How can a small protein grip a surface where oily side chains lie among charges of both signs? Covering the nonpolar parts pays, but any charge stripped of its water needs a partner. That is the problem posed by this site on an XRE-family helix-turn-helix domain from a Romboutsia DNA-binding transcriptional regulator. Every structure and binding outcome described here is a model's prediction, not a measurement.

The target sequence is: MTKELRKLRTDFDYTQSDLAELLGLKQTSSYSRKENGKVAFSIEEVKKLKQIFKLSTEDVVKIFLN

The starting binder, a nanobody, is: QVQLVESVGGLVQPGDSLRLSCAASGPNAVLFAMAWFRQVPGKEREFVSHIINRRDTKYADSVEGRFTISRDSAKRTVYLQMNTLAPEDTAAYYCAATKEPGEITPSESSFDSWGQGTLVTVSS

The two are predicted to dock like this:
Amino acid sequence: MTKELRKLRTDFDYTQSDLAELLGLKQTSSYSRKENGKVAFSIEEVKKLKQIFKLSTEDVVKIFLN
Amino acid sequence: QVQLVESVGGLVQPGDSLRLSCAASGPNAVLFAMAWFRQVPGKEREFVSHIINRRDTKYADSVEGRFTISRDSAKRTVYLQMNTLAPEDTAAYYCAATKEPGEITPSESSFDSWGQGTLVTVSS
């Protein structure tokens, strides 16, 4: 999960601060902890990430459910 | 809401090119998607192009191949490069944006922030 999310974020030219803002998180560290696997993403955050990174349903399963 | 400000448009001749820009300002100006719409007086506002992130682009059939949408790396500014302009491209051009991730369609309803519009006139 962590490695895949970092690659996606950098491929789309986002900073962690950008994603915190797009997900409605108040602090960049809140996103960083989730990307590093310390805190889980909510279902709503996963739905937003699906749209942000143009993920297929299969990609979501591979990244977040394995 | 973010404030969107379009560049000054202009008067050009058929075949000319013009580049429009639209900058977002204010707090929380990271935008999920940005778009251009246009309106000929007496007609409904119509979709021109949108961009999601920096690279997921869509164009109206009437402008595809002639217009290019892009955005800066900070994702606060969208550009519209308009090549091979024709009199039918004369319109007020509006910048639009949304910061909420979601499905983006070629519809005004996908966007919640709008600029004031800028006039582009293509004379003969």

Numbering runs sequentially along each chain, with no antibody scheme. Target helices supply nonpolar F12, L22 and I52, acidic D11, D18 and E21, basic K48 and polar Q51, while loops add D13, Y14 and K54. Mutations are always in the binder. Each step is compared with the reference, the best design so far, which changes only when a variant beats it.

Step 1 is N28→K in CDR1, where the asparagine rests against target E21. When it comes to this mutation, predicted binding stays about where it was. Lysine could pair with glutamate, but here it only grazes E21, so the opposite charges probably gain little.

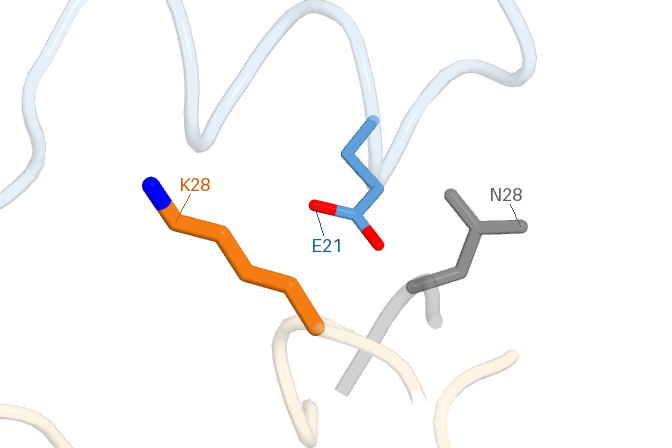
N28→K beside target E21, with the old side chain gray, the new one orange and target residues blue. The close-ups each come from a single predicted structure, whose polar contacts are dashed; a bond that most other predictions lack is treated as absent in the text.

Step 2 tries R55→S in CDR2. The arginine hydrogen-bonds to the backbone of target D11 and leans on target F12. Binding holds steady, per the model. Serine makes no lasting contact, which suggests that the arginine's interactions add little overall.

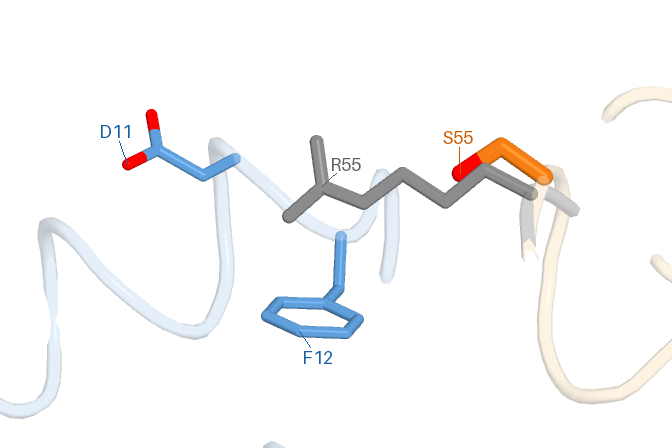
R55→S with target D11 and F12.

Step 3 combines A29→G, D56→L, K99→W and G102→P. Binder D56 forms a salt bridge with target K54, while A29, K99 and G102 brush target E21, L22 and Q51, respectively. By the model's reckoning, this variant binds more weakly than the reference. It cannot be placed reliably on the target. Losing the charge pair may matter, but no single mutation can be blamed.

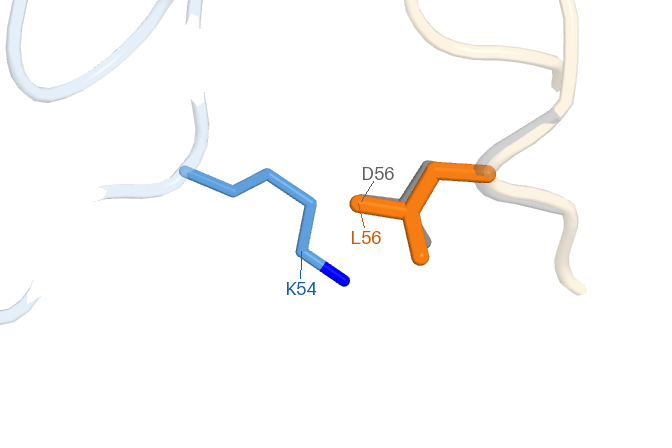
D56→L near target K54, with the variant laid onto the reference pose.

Step 4, R55→V, again replaces the arginine that reaches target D11 and F12. Swapped into the reference, valine leaves predicted binding essentially unaltered. Like serine, it stays clear of the target, further evidence that the arginine is dispensable.

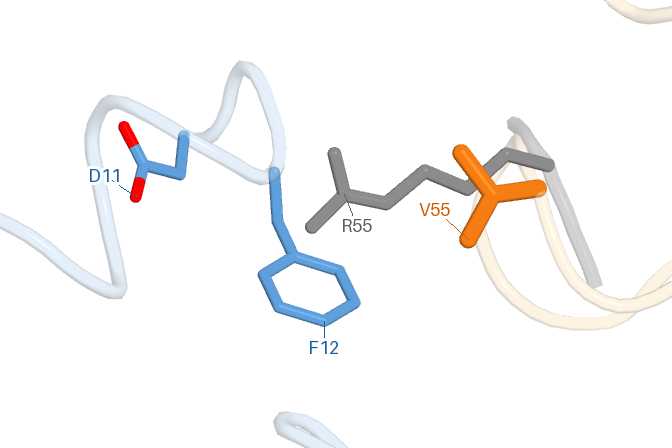
R55→V with target D11 and F12.

Step 5 brings N28→K, V30→I, N53→G and G102→T. Binder N28 touches target E21, and V30 sits against target D18, E21 and L22. Binder N53 contacts target F12 and hydrogen-bonds to target Y14 and the I52 backbone, while G102 skims target Q51. For this set, predicted binding gets better, and it becomes the reference.

I30 keeps the valine's partners and adds a backbone hydrogen bond to E21. K28 has no regular partner, G53 just grazes Y14, and T102 still skims Q51. Elsewhere, binder F32 reaches target L22, and framework K75 pairs with target D18. A bigger residue at 30 and a smaller one at 53 may let the loops settle more closely, though neither is tested alone.

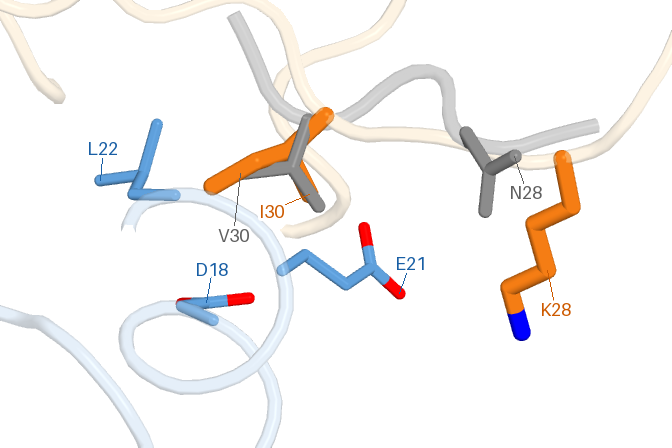
V30→I and N28→K with target D18, E21 and L22.

Step 6 tries I30→P, F32→Y, G53→N and P101→L. Binder I30 covers target D18, E21 and L22, and G53 lies near target Y14. Binder F32 and P101 both meet target L22 and I52, with F32 also on target Q51 and P101 on target K48. Binding drops sharply, per the model, which finds no dependable arrangement. Proline lacks a backbone NH and tyrosine adds a polar hydroxyl, so either could disturb a snug nonpolar patch, but the other mutations may contribute too.

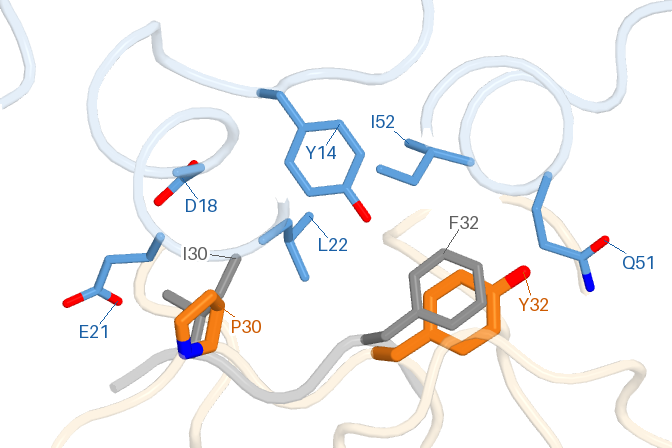
I30→P and F32→Y with target Y14, D18, E21, L22, Q51 and I52.

Step 7 is R54→H, at a CDR2 arginine salt-bridged to target D13. By the model's reckoning, the variant binds about as well as the reference. Histidine lies against D13 without the bridge, so that charge pair appears optional.

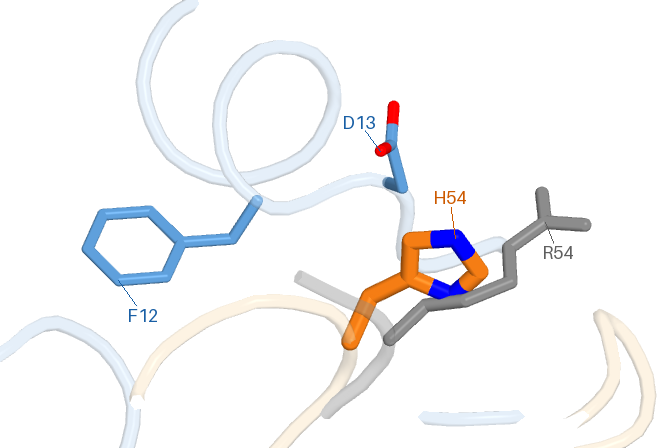
R54→H with target F12 and D13.

Step 8 joins A29→S, T98→I, T102→G and E103→D. Binder A29 grazes target E21, T98 is out of contact, and T102 and E103 brush target Q51. Introduced together, these mutations impair predicted binding. D103 gains a hydrogen bond to Q51 and the other contacts hardly change, leaving the loss unexplained.

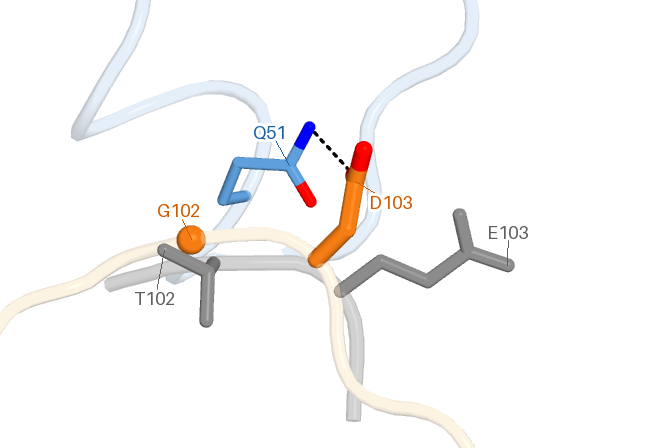
E103→D and T102→G with target Q51.

Step 9 is K99→R in CDR3, where the lysine just reaches target L22. Here, predicted binding stays much the same. Arginine touches L22 just as lightly, as one might expect from another long, positive side chain.

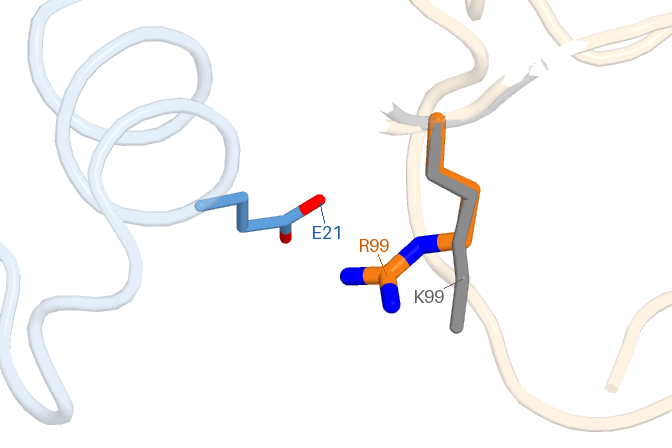
K99→R with target E21.

Step 10 tries R55→D, replacing the arginine hydrogen-bonded to the backbone of target D11. Binding rises, per the model, and D55 joins the reference. The aspartate itself has no persistent target contact. Binder K75 switches its salt bridge from target D18 to D13, while binder R54 loses its bridge to D13. Since serine and valine made no difference earlier, removing arginine is probably not the whole story, and the negative charge may rearrange nearby basic side chains.

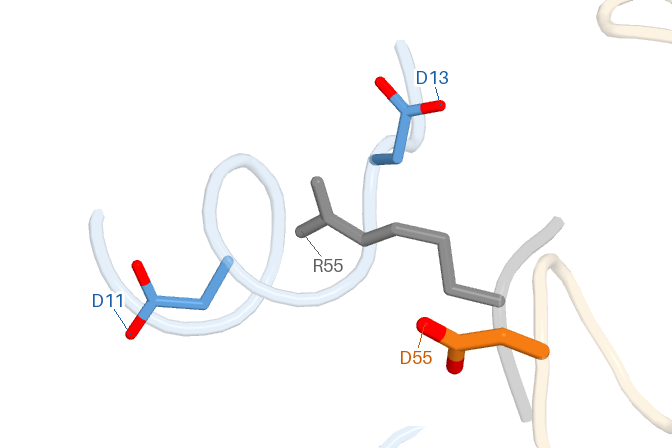
R55→D with target D11 and D13.

Step 11, L31→Q, alters a CDR1 leucine that does not engage the target. By the model's reckoning, this variant is a stronger binder, and it becomes the reference. Glutamine only skims target L22, but binder K28 now meets target E21, and binder K99 forms a salt bridge with that same glutamate. The benefit seems indirect, perhaps a loop adjustment that positions the lysines.

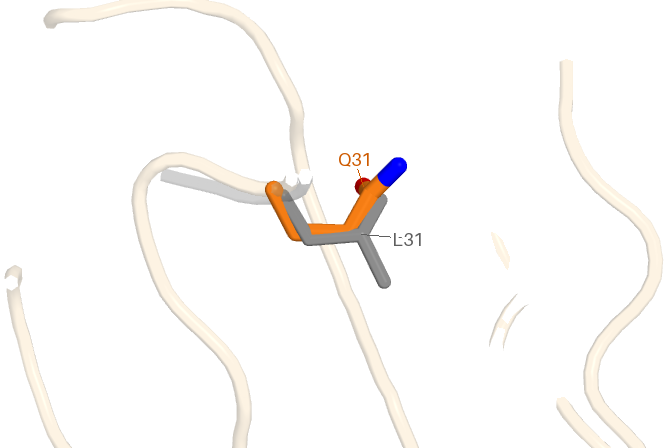
L31→Q, with no target residue close enough to be drawn.

Step 12 is K99→N, at the lysine now paired with target E21. Swapped into the reference, it weakens predicted binding. Short, neutral asparagine merely brushes target L22, and binder K28 loses its hold on E21 too. Given that arginine was tolerated earlier, length and positive charge are probably what count here.

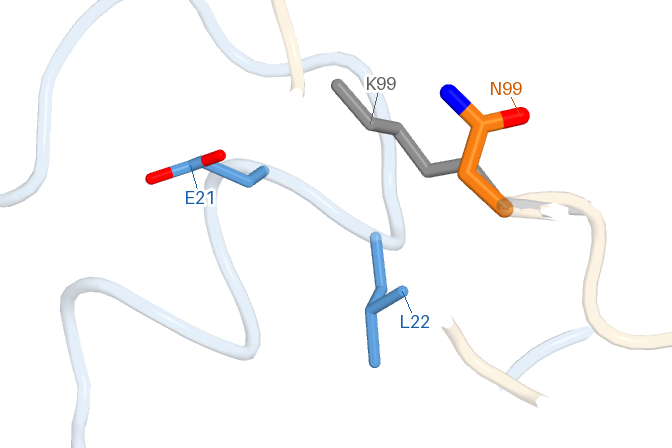
K99→N with target E21 and L22.

Step 13, F32→A, replaces the ring lying against target Q51 and I52. With this mutation, predicted binding gets far worse, and the model cannot settle on a bound position. A methyl group covers much less surface than a phenyl ring, so F32 is likely a hydrophobic anchor.

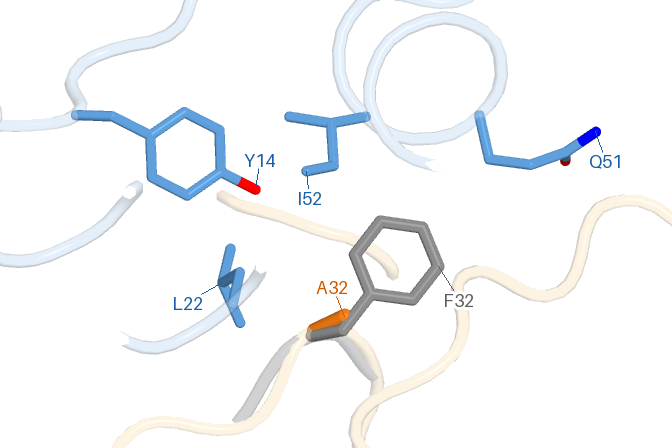
F32→A with target Y14, L22, Q51 and I52, the variant laid onto the reference pose.

Step 14 tries D56→E, lengthening the acid paired with target K54. Binding falls steeply, per the model. That salt bridge survives, but the one between binder K75 and target D13 disappears. The extra methylene may shift the binder's seating, although the contacts hardly explain so large a loss.

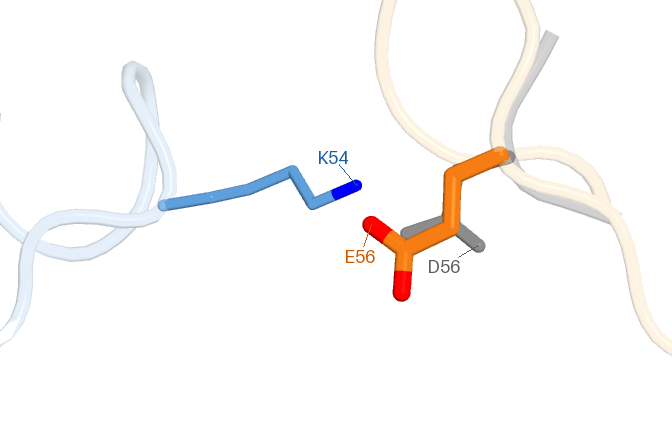
D56→E with target K54.

Step 15 combines K28→R, I30→L, G53→N and R54→G. In the reference, binder K28 is salt-bridged to target E21, and I30 covers target Y14, D18, E21 and L22. Binder G53 grazes Y14, while R54 touches target D13 and hydrogen-bonds to the target's D11 backbone. By the model's reckoning, the variant is a much weaker binder. No trustworthy complex emerges. Altered branching at 30 or crowding at 53 could be responsible, but the effects cannot be separated.

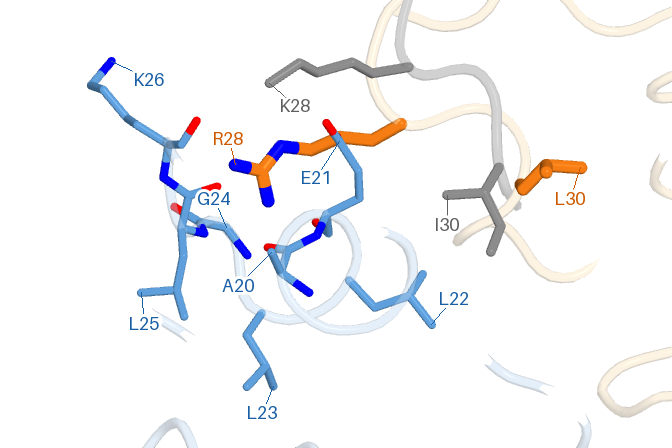
I30→L and K28→R near target E21, L22 and K26, with the variant laid onto the reference pose.

Step 16 is K28→P, again at a lysine bridging to target E21. This substitution reduces predicted binding. Proline makes only glancing contact, has no charge and restricts the backbone. Lysine offered no advantage in step 1, so its value probably depends on being placed to form the bridge.

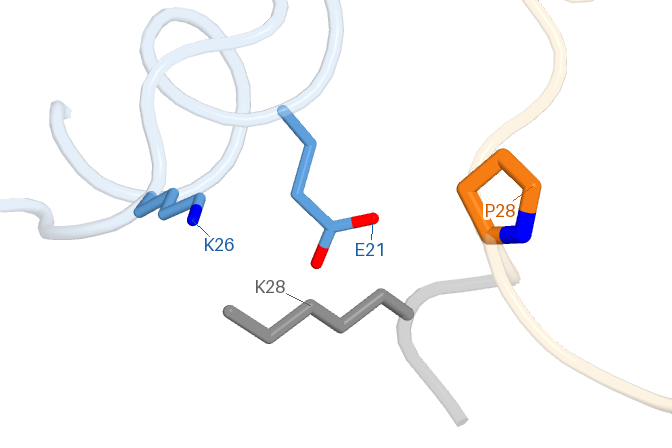
K28→P with target E21 and K26.

Step 17 brings K28→R, F32→G, G53→I and K99→T. Both binder lysines pair with target E21, F32 lies on target Q51 and I52, and G53 is near target Y14. For this combination, predicted binding gets far worse, with no convincing placement. Judging by steps 12 and 13, losing the F32 ring and the K99 charge plausibly contributes.

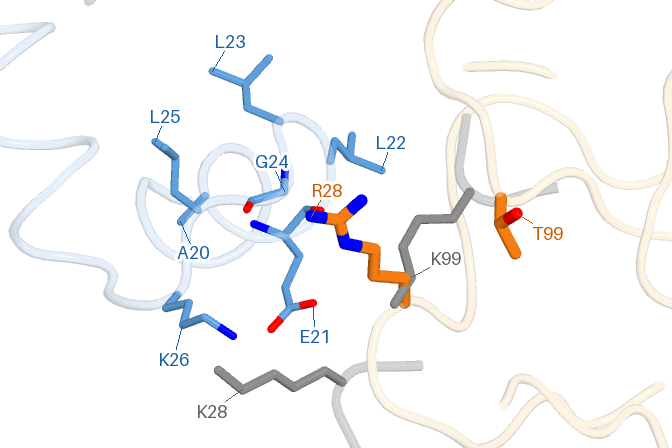
K28→R and K99→T near target E21, L22 and K26, with the variant laid onto the reference pose.

The best design overall is the reference from step 11, carrying N28→K, V30→I, L31→Q, N53→G, R55→D and G102→T. It is predicted to bind far better than the start, with moderate confidence in the modelled interface.

Its sequence is: QVQLVESVGGLVQPGDSLRLSCAASGPKAIQFAMAWFRQVPGKEREFVSHIIGRDDTKYADSVEGRFTISRDSAKRTVYLQMNTLAPEDTAAYYCAATKEPTEITPSESSFDSWGQGTLVTVSS

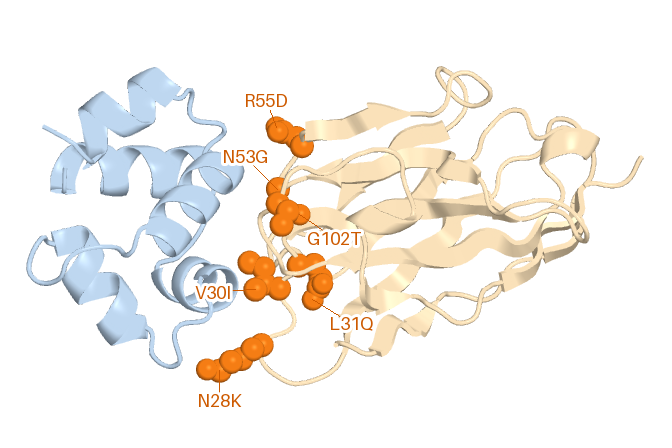
The final complex, with the target pale blue, the binder pale orange and side chains that differ from the start as orange spheres.

For this target, the predictions favor a nonpolar center ringed by well-placed charges. Binder F32 supplies a large ring against target Q51 and I52. Binder I30 and P101 flank it on target L22, though these, like glycine at binder position 53, are never varied alone. Around them, the model favors long basic side chains at binder 28 and 99 for target E21, and specifically aspartate at binder 56 for target K54. Binder K75 pairs with target D13 and binder E100 with target K48, but neither is tested by mutation. Binder Q31 and D55 seem to help indirectly, while position 54 accepts histidine in the setting tried. The predictions argue against shrinking the ring at 32, lengthening the acid at 56, or putting proline at 28 or asparagine at 99 once those positions engage target E21.